Redesigning an antibody interface against the Legionella Vir protein

This site on the Legionella Vir protein posed a problem of mixed chemistry. A phenylalanine and a tyrosine lay among charged residues, beside a helix rich in glutamine. An antibody had to cover the rings while finding partners for the polar groups around them.

Target sequence: MYQETMSSSSSDIRKAERRIDLLFSKFAAFYGHVWRSQFKDEVFLKFAKKEWQEALSEFADSVLTKAILNCRDFYELPPTLPQLMQCCRQIKKQTTFHVVKEGYVPANKELVESCLQRCKEFLGR

Starting antibody Fv: VH: EVQLVESGGGLVQPGGSLRLSCAASGFSVSDYLIHWVRQAPGKGLEWVAVINVKRGSTAYADSVKGRFTISADTSKNTAYLQMNSLRAEDTAVYYCARAMKTPYLVFAYWGQGTLVTVSS VL: DIQMTQSPSSLSASVGDRVTITCRASQDIYNRLAWYQQKPGKAPKLLIYSASTLASGVPSRFSGSGSGTDFTLTISSLQPEDFATYYCQQDYMLPLTFGQGTKVEIK

Structure prediction before any mutation:
């Protein structure tokens, strides 16, 4: 029982690393040289992936996946990290409104609550 | 050579529906994002919706989300805006517009507009 | 959503005057700003994109400047055909948003 929590935490870390690797691979495929040229330095690439992983950790996989596809479909240049986060927030807002009425529990509920707690701590409440 | 022609505007009651058409010529609707932009009488411009026809992806302004649907028929080279649950504030001239083929979402090509009036 | 605020809402000027119109974004949009001209009963016409790049066929008396949050459209020597309403538009992110417009009247 308690080992599931430890295993989930380790599994969560590996999932977060894999989804950021996938994101970087997808943007390299979508944007080609414009994306790849930003990360030629291997040390900087590792640093960037770590920063993007932390910044995007609050978003469910389904939200991030939809945000990545919106970038492909509507933007001819790769997003900055703040742009992608803003896109994720827009999608999260839409998903929450659509599913709450039917008793659906959003897949990203844990991330939403964690984000709200960090905001409360920042504001000194 | 590039032309966009809107049609389908008219007078409709609140709660009613209307479908606008945007007939394109000089380019394929599959190759460019197609947008709808509206302008209430005497007011400014408001972006409404966009479609990527090739991917089937759409996005909407919050003011129309859930009520309007943008679509396209590639065989007719035409985009559509299905407007349901119309409200008085939807009264506007509706333009379809195409962005430049650049990394920018700016409108180099506009139709002439079609007037939608939502009134009792 | 990114709010775009234009100033002034209207102005009157004489032929030959230098006219400036400003546009402010509610967040950094880098150089992702376009300007449109609209005459009564007509669709908007693209004047400037990328803050300062003149669109094809637009007279050189029109120019744009600015980056970040503050942008300016300048007409160096106003002509009678420049009577119109001018709109800025950010193209940094969806939803695309416009300023409320600036009406330029010729004295």
């Amino acid at each position: 029982m308690y080992q599931e929590t430890m295993s989930s935490s380790s599994s969560d870390i590996r999932k977060a690393e894999r989804r950021i690797d996938l994101l970087f691979s997808k943007f390299a495929a979508f944007y080609g040289h414009v994306w790849r040229s930003q990360f030629k330095d291997e040390v900087f690439l590792k640093f960037a992936k770590k920063e993007w992983q932390e910044a995007l950790s609050e978003f469910a996989d389904s939200v991030l996946t939809k945000a990545i596809l919106n970038c492909r479909d509507f933007y001819e240049l790769p997003p900055t990290l703040p742009q992608l986060m803003q896109c994720c927030r827009q999608i999260k807002k839409q998903t929450t409104f659509h599913v709450v009425k039917e008793g659906y529990v959003p897949a990203n509920k844990e991330l939403v609550e964690s984000c709200l707690q960090r905001c409360k701590e920042f504001l000194g409440r | 050579e590039v032309q966009l022609v809107e049609s389908g505007g008219g007078l409709v009651q609140p709660g009613g529906s209307l479908r606008l058409s945007c007939a394109a010529s000089g380019f394929s609707v599959s190759d460019y994002l197609i947008h709808w932009v509206r302008q209430a009488p005497g007011k400014g411009l408001e972006w409404v919706a966009v479609i990527n026809v090739k991917r089937g992806s759409t996005a909407y302004a919050d003011s129309v989300k859930g009520r309007f649907t943008i679509s396209a028929d590639t065989s007719k080279n035409t985009a559509y805006l299905q407007m349901n649950s119309l409200r008085a504030e939807d009264t506007a001239v509706y333009y379809c517009a195409r962005a430049m083929k650049t990394p920018y979402l700016v409108f180099a090509y506009w139709g002439q507009g079609t007037l939608v009036t939502v009134s009792s | 959503d990114i709010q775009m605020t234009q100033s002034p809402s209207s102005l009157s000027a004489s032929v030959g005057d230098r006219v400036t119109i400003t546009c402010r974004a509610s967040q950094d949009i880098y150089n992702r700003l376009a300007w449109y001209q609209q005459k009564p009963g007509k669709a908007p016409k693209l004047l400037i994109y990328s803050a300062s790049t003149l669109a094809s066929g637009v007279p050189s008396r029109f120019s744009g400047s600015g980056s970040g949050t503050d942008f300016t459209l300048t007409i160096s020597s106003l002509q009678p055909e420049d009577f119109a309403t001018y709109y800025c538009q950010q193209d940094y992110m969806l939803p695309l948003t416009f300023g409320q417009g600036t009406k330029v009247e010729i004295k």

Numbering runs sequentially along each chain; antibody residues are labelled heavy or light, and all others are the target's. Initially, heavy L33, V50 and A59 and light L94 surrounded target F74, heavy CDR-H2 engaged D73, and light CDR-L3 met the helix bearing Q83 and Q90. All structures and binding outcomes here were computed, and none was measured.

Variant 1. Light Y30→R/L94→I was predicted to be harmless, ranking about level with the starting design. Light R30 only grazed target T80. Light I94 kept its contact with F74 and leaned against Y75, but lost the backbone hydrogen bond to Q90. Neither mutation was retained.

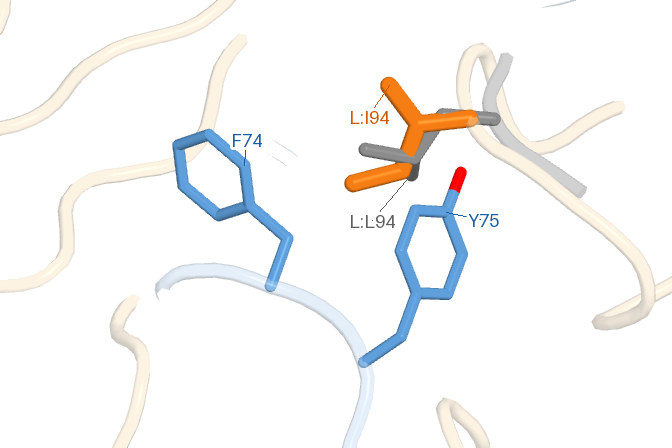
Light L94→I beside target F74 and Y75, with the old side chain gray, the new one orange and target residues blue. Here and below, any dashes link polar atoms that lie close in one sampled model; a bond that most other predictions lack is treated as absent in the text.

Variant 2. Heavy T58→L/P103→A ranked better and became the current lead. Position 58 remained marginal, and heavy A103 gave up the proline's contact with target L77. The antibody resettled, losing the heavy R55 salt bridge to D73, while heavy Y104 came against F74 and Y75 and made a backbone hydrogen bond to E76. Removing the rigid proline may have let CDR-H3 seat this tyrosine.

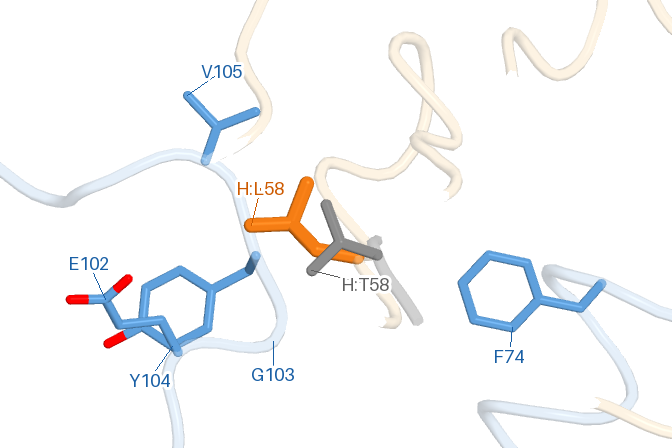
Heavy T58→L with target F74 and the target stretch from E102 to V105.

Variant 3. Heavy L58→T/L105→N with light L94→I/P95→L strengthened the modelled interaction. Heavy N105 exchanged nonpolar contact with target Y75 for a hydrogen bond to the F74 backbone, a role suited to its amide. The other mutated positions kept their contacts, and the heavy R55 salt bridge returned as the antibody shifted. No mutation could be credited alone, and all were carried forward, restoring threonine at heavy 58.

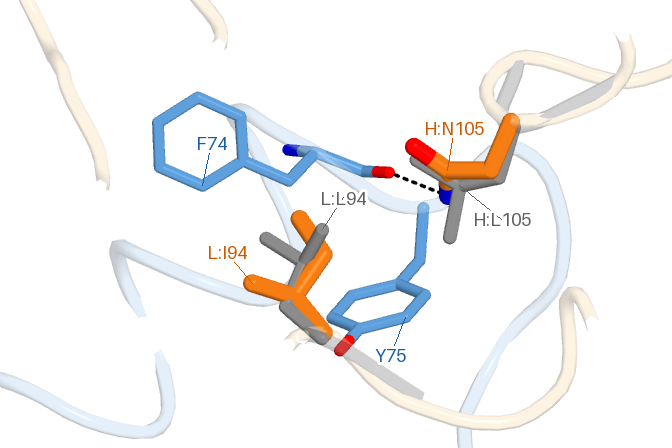
Light L94→I and heavy L105→N near target F74 and Y75, with the old binder laid onto the new pose.

Variant 4. Heavy Y104→H/light I94→R ranked far worse than the current lead. Heavy H104 still held target E76 but no longer covered F74 and Y75. Light R94 touched both rings but lost the backbone bond to Q90. Reduced aromatic cover and a charge beside the rings were both plausible costs.

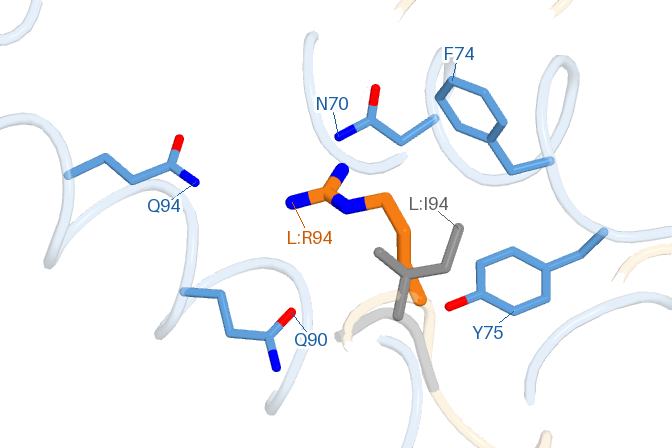
Light I94→R among target F74, Y75 and Q90, with the old binder laid onto the new pose.

Variant 5. Heavy R55→N/Y104→I/N105→T with light M93→I was predicted to be very harmful. Heavy N55 reduced the salt bridge with target D73 to a hydrogen bond, heavy I104 kept only Y75, and heavy T105 made no lasting contact. Light I93 moved from Q83 toward Q90, and light R32 lost its salt bridge to E76. New hydrogen bonds to Q83 and Q94 apparently could not compensate.

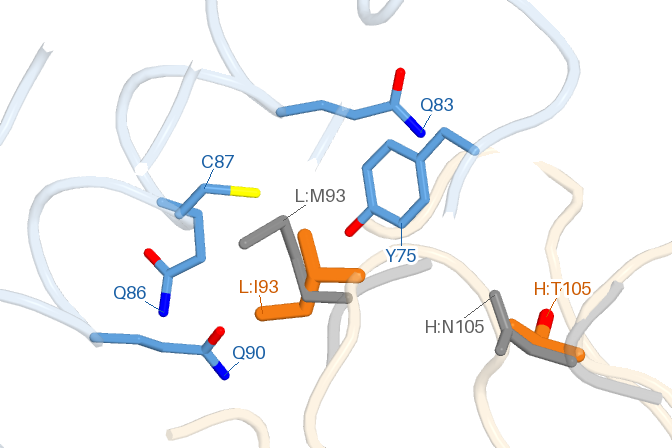
Light M93→I and heavy N105→T near target Y75, Q83, Q86, C87 and Q90, with the old binder laid onto the new pose.

Variant 6. With heavy L33→F/A103→I, the modelled interaction became much weaker. Heavy F33 still met target F74, and heavy I103 gained contacts with E76 and L77. However, heavy Y104 lost its hold on F74, Y75 and E76, suggesting that added bulk nearby had displaced it.

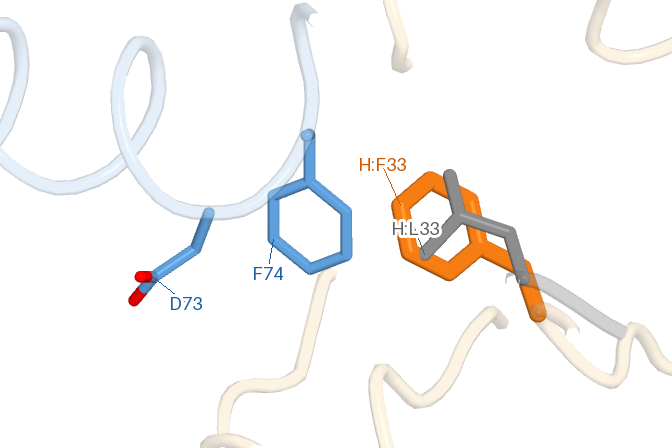
Heavy L33→F beside target D73 and F74.

Variant 7. Heavy N52→R/T102→R/Y104→K with light L95→W ranked far below the current lead. Heavy R52 formed a salt bridge with target D73 but also approached the positive R72, while heavy R102 stayed peripheral. Heavy K104 lost Y75 and the backbone bond to E76. Light W95 reached C87 and Q90, but light I94 lost its bond to Q90. Charge repulsion and the missing tyrosine may have outweighed the gains.

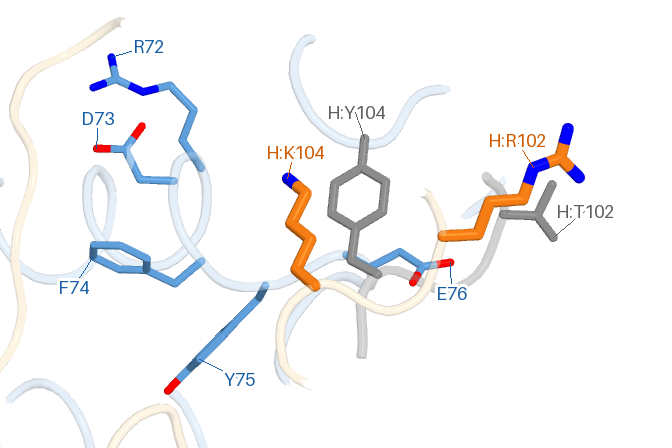
Heavy Y104→K and T102→R along target residues R72 to E76.

Variant 8. Heavy L33→A/R55→Y/T58→G with light Q27→T was predicted to be harmful. Heavy A33 no longer reached target F74, heavy Y55 lay against R72 and D73 without a salt bridge, and light T27 lost the hydrogen bond to Q86. The antibody shifted, and heavy G58 and Y60 formed backbone bonds with H98 and T96, respectively, which seemed insufficient repayment.

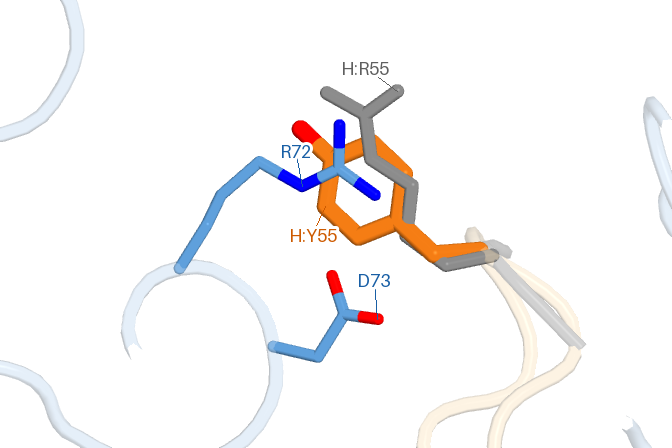
Heavy R55→Y beside target R72 and D73, with the old binder laid onto the new pose.

Variant 9. Heavy N52→H/S57→N/T102→H with light M93→F greatly weakened the modelled interaction. Heavy H52 lost the bond to the target D73 backbone, although heavy N57 bonded to K66, N70 and D73; heavy H102 remained marginal. Light F93 left Q86 and C87 for C71, Y75 and P79, and light Q27 lost Q86. The larger side chains may have forced a poorer overall fit.

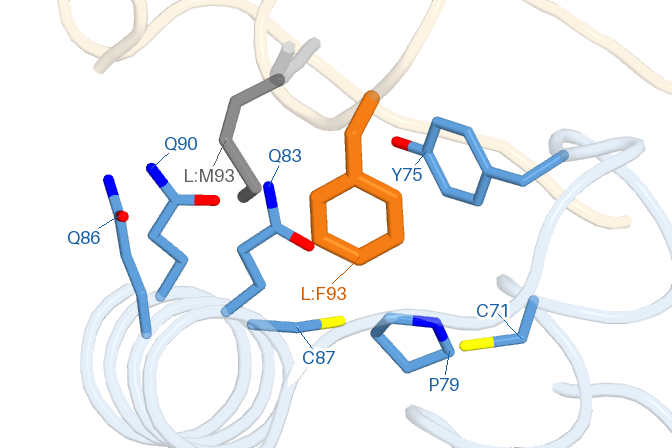
Light M93→F among target C71, Y75, P79, Q83, Q86 and C87.

Variant 10. Heavy N52→W/A103→T ranked far worse, and the antibody could not be placed reliably. Tryptophan may have been too large for the space where asparagine had bonded to the target D73 backbone, but there were no dependable contacts to confirm this.

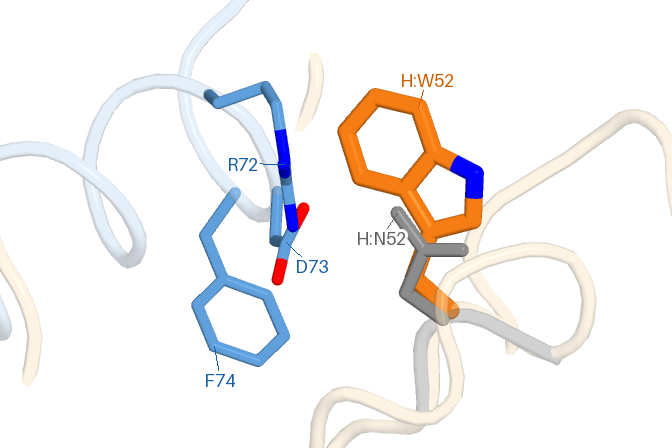
Heavy N52→W near target R72, D73 and F74, with the variant laid onto the earlier design's pose.

Variant 11. Heavy N52→G/N105→I was predicted to do substantial harm. Both amides were removed, along with their hydrogen bonds to the backbone of target D73 and F74. Heavy I105 rested against Y75 and heavy A103 reached E76 and L77, but heavy Y104 lost its contacts. The asparagines may therefore have helped to align the loops.

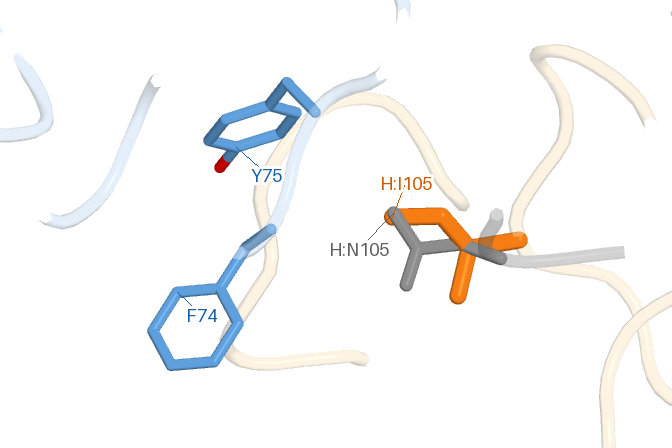
Heavy N105→I beside target F74 and Y75.

Variant 12. Heavy L33→M/light Y92→N was predicted to be helpful, and this design became the current lead. Flexible heavy M33 maintained contact with target F74. Light N92 hydrogen-bonded to Q83, replacing the tyrosine's packing and backbone bond. As the antibody shifted, light M93 left C87, while light Y30 settled against T80 and Q83 and bonded to T80. The smaller residue at light 92 may have made room for it, though the mutations were not tested separately.

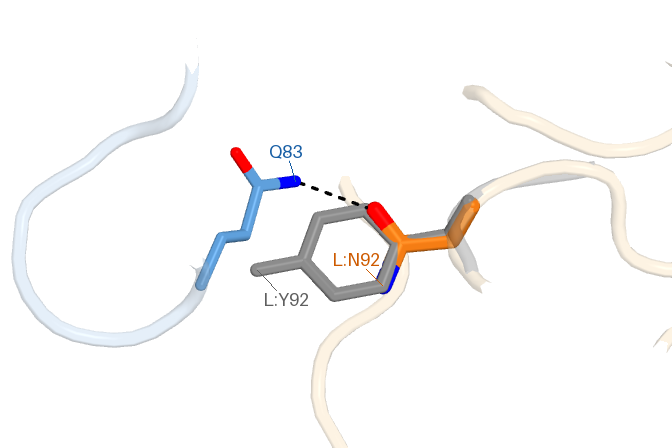
Light Y92→N beside target Q83, with the old binder laid onto the new pose.

Variant 13. Heavy Y104→S/light N92→Q ranked much worse than the new lead. Light Q92 preserved a hydrogen bond to target Q83. Heavy S104 kept the backbone bond to E76 but lost the packing against F74, Y75 and E76, making the missing ring the likelier cause.

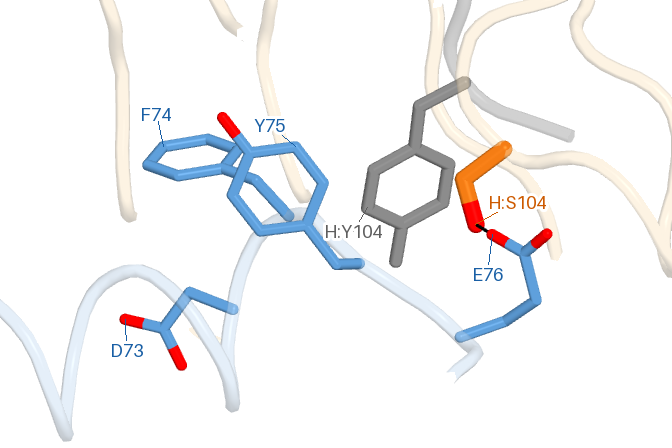
Heavy Y104→S beside target D73, F74, Y75 and E76.

Variant 14. Heavy M33→L with light Y30→R/N92→Y/L95→P weakened the modelled interaction. The reversions at heavy 33 and light 95 changed little locally, and light Y92 resumed its earlier contacts with target Q83. Light R30 touched T80 but lost the hydrogen bond to it and the contact with Q83. Arginine had seemed harmless here in variant 1, when the tyrosine it replaced was not yet engaged.

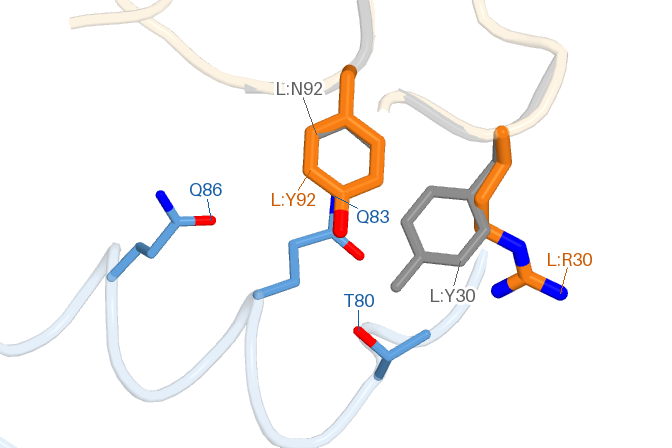
Light N92→Y and Y30→R near target T80, Q83 and Q86, with the old binder laid onto the new pose.

Variant 15. Heavy S57→D/A59→W with light Y30→H/I94→A ranked far worse and gave no trustworthy model of the complex. Aspartate replaced a hydrogen-bond partner of target D73 with a like charge, tryptophan could have crowded F74, and alanine offered the rings less surface. These explanations, and any effect of light H30 near T80, remained conjecture.

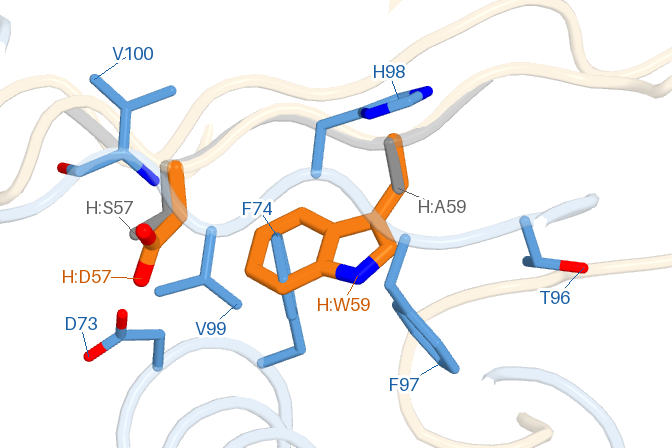
Heavy S57→D and A59→W near target D73, F74 and T96 to V100, with the variant laid onto the earlier design's pose.

Variant 16. Heavy V50→F/Y104→W was predicted to be severely harmful, and the binding orientation was uncertain. Both positions had bordered target F74, so enlarging them together may have overfilled the space around its ring.

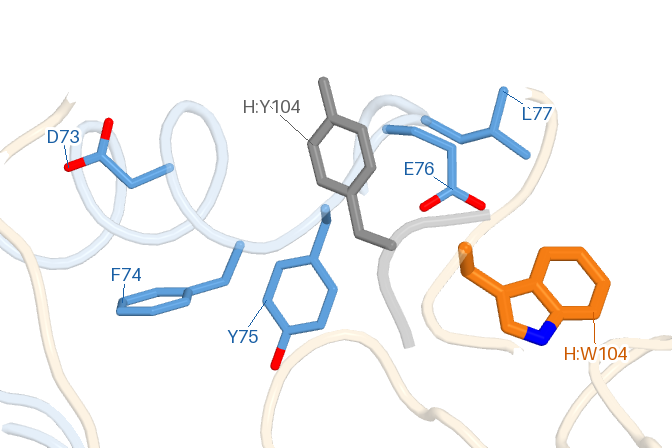
Heavy Y104→W near target residues D73 to L77, with the variant laid onto the earlier design's pose.

The best design overall was variant 12, which ranked far better than the start and had a confidently predicted interface. It carried heavy L33→M/P103→A/L105→N and light Y92→N/L94→I/P95→L.

Final sequence: VH: EVQLVESGGGLVQPGGSLRLSCAASGFSVSDYMIHWVRQAPGKGLEWVAVINVKRGSTAYADSVKGRFTISADTSKNTAYLQMNSLRAEDTAVYYCARAMKTAYNVFAYWGQGTLVTVSS VL: DIQMTQSPSSLSASVGDRVTITCRASQDIYNRLAWYQQKPGKAPKLLIYSASTLASGVPSRFSGSGSGTDFTLTISSLQPEDFATYYCQQDNMILLTFGQGTKVEIK

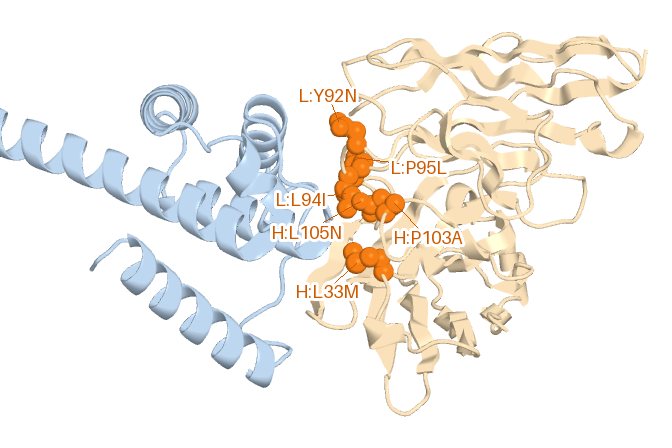
The final complex, with the target pale blue, the binder pale orange and side chains that differ from the start as orange spheres.

The predictions favored enclosing target F74 with small or medium nonpolar side chains at heavy 33, 50 and 59 and light 94. They favored tyrosine at heavy 104, spanning F74, Y75 and E76, with a small neighbor at heavy 103. Every variant that replaced or dislodged this tyrosine ranked far worse, although each carried more than one mutation.

Around that core, the predictions favored compact polar groups: heavy N52 and N105 for the target backbone, heavy S57 for D73 and light N92 for Q83. Heavy R55 and light R32 supplied positive partners for D73 and E76, while light Y30, Q27 and M93 covered T80 and the glutamine-rich helix. The changes to avoid, by these predictions, were extra bulk around F74, loss of the backbone-binding amides, and new charges beside the rings or near like charges on the target.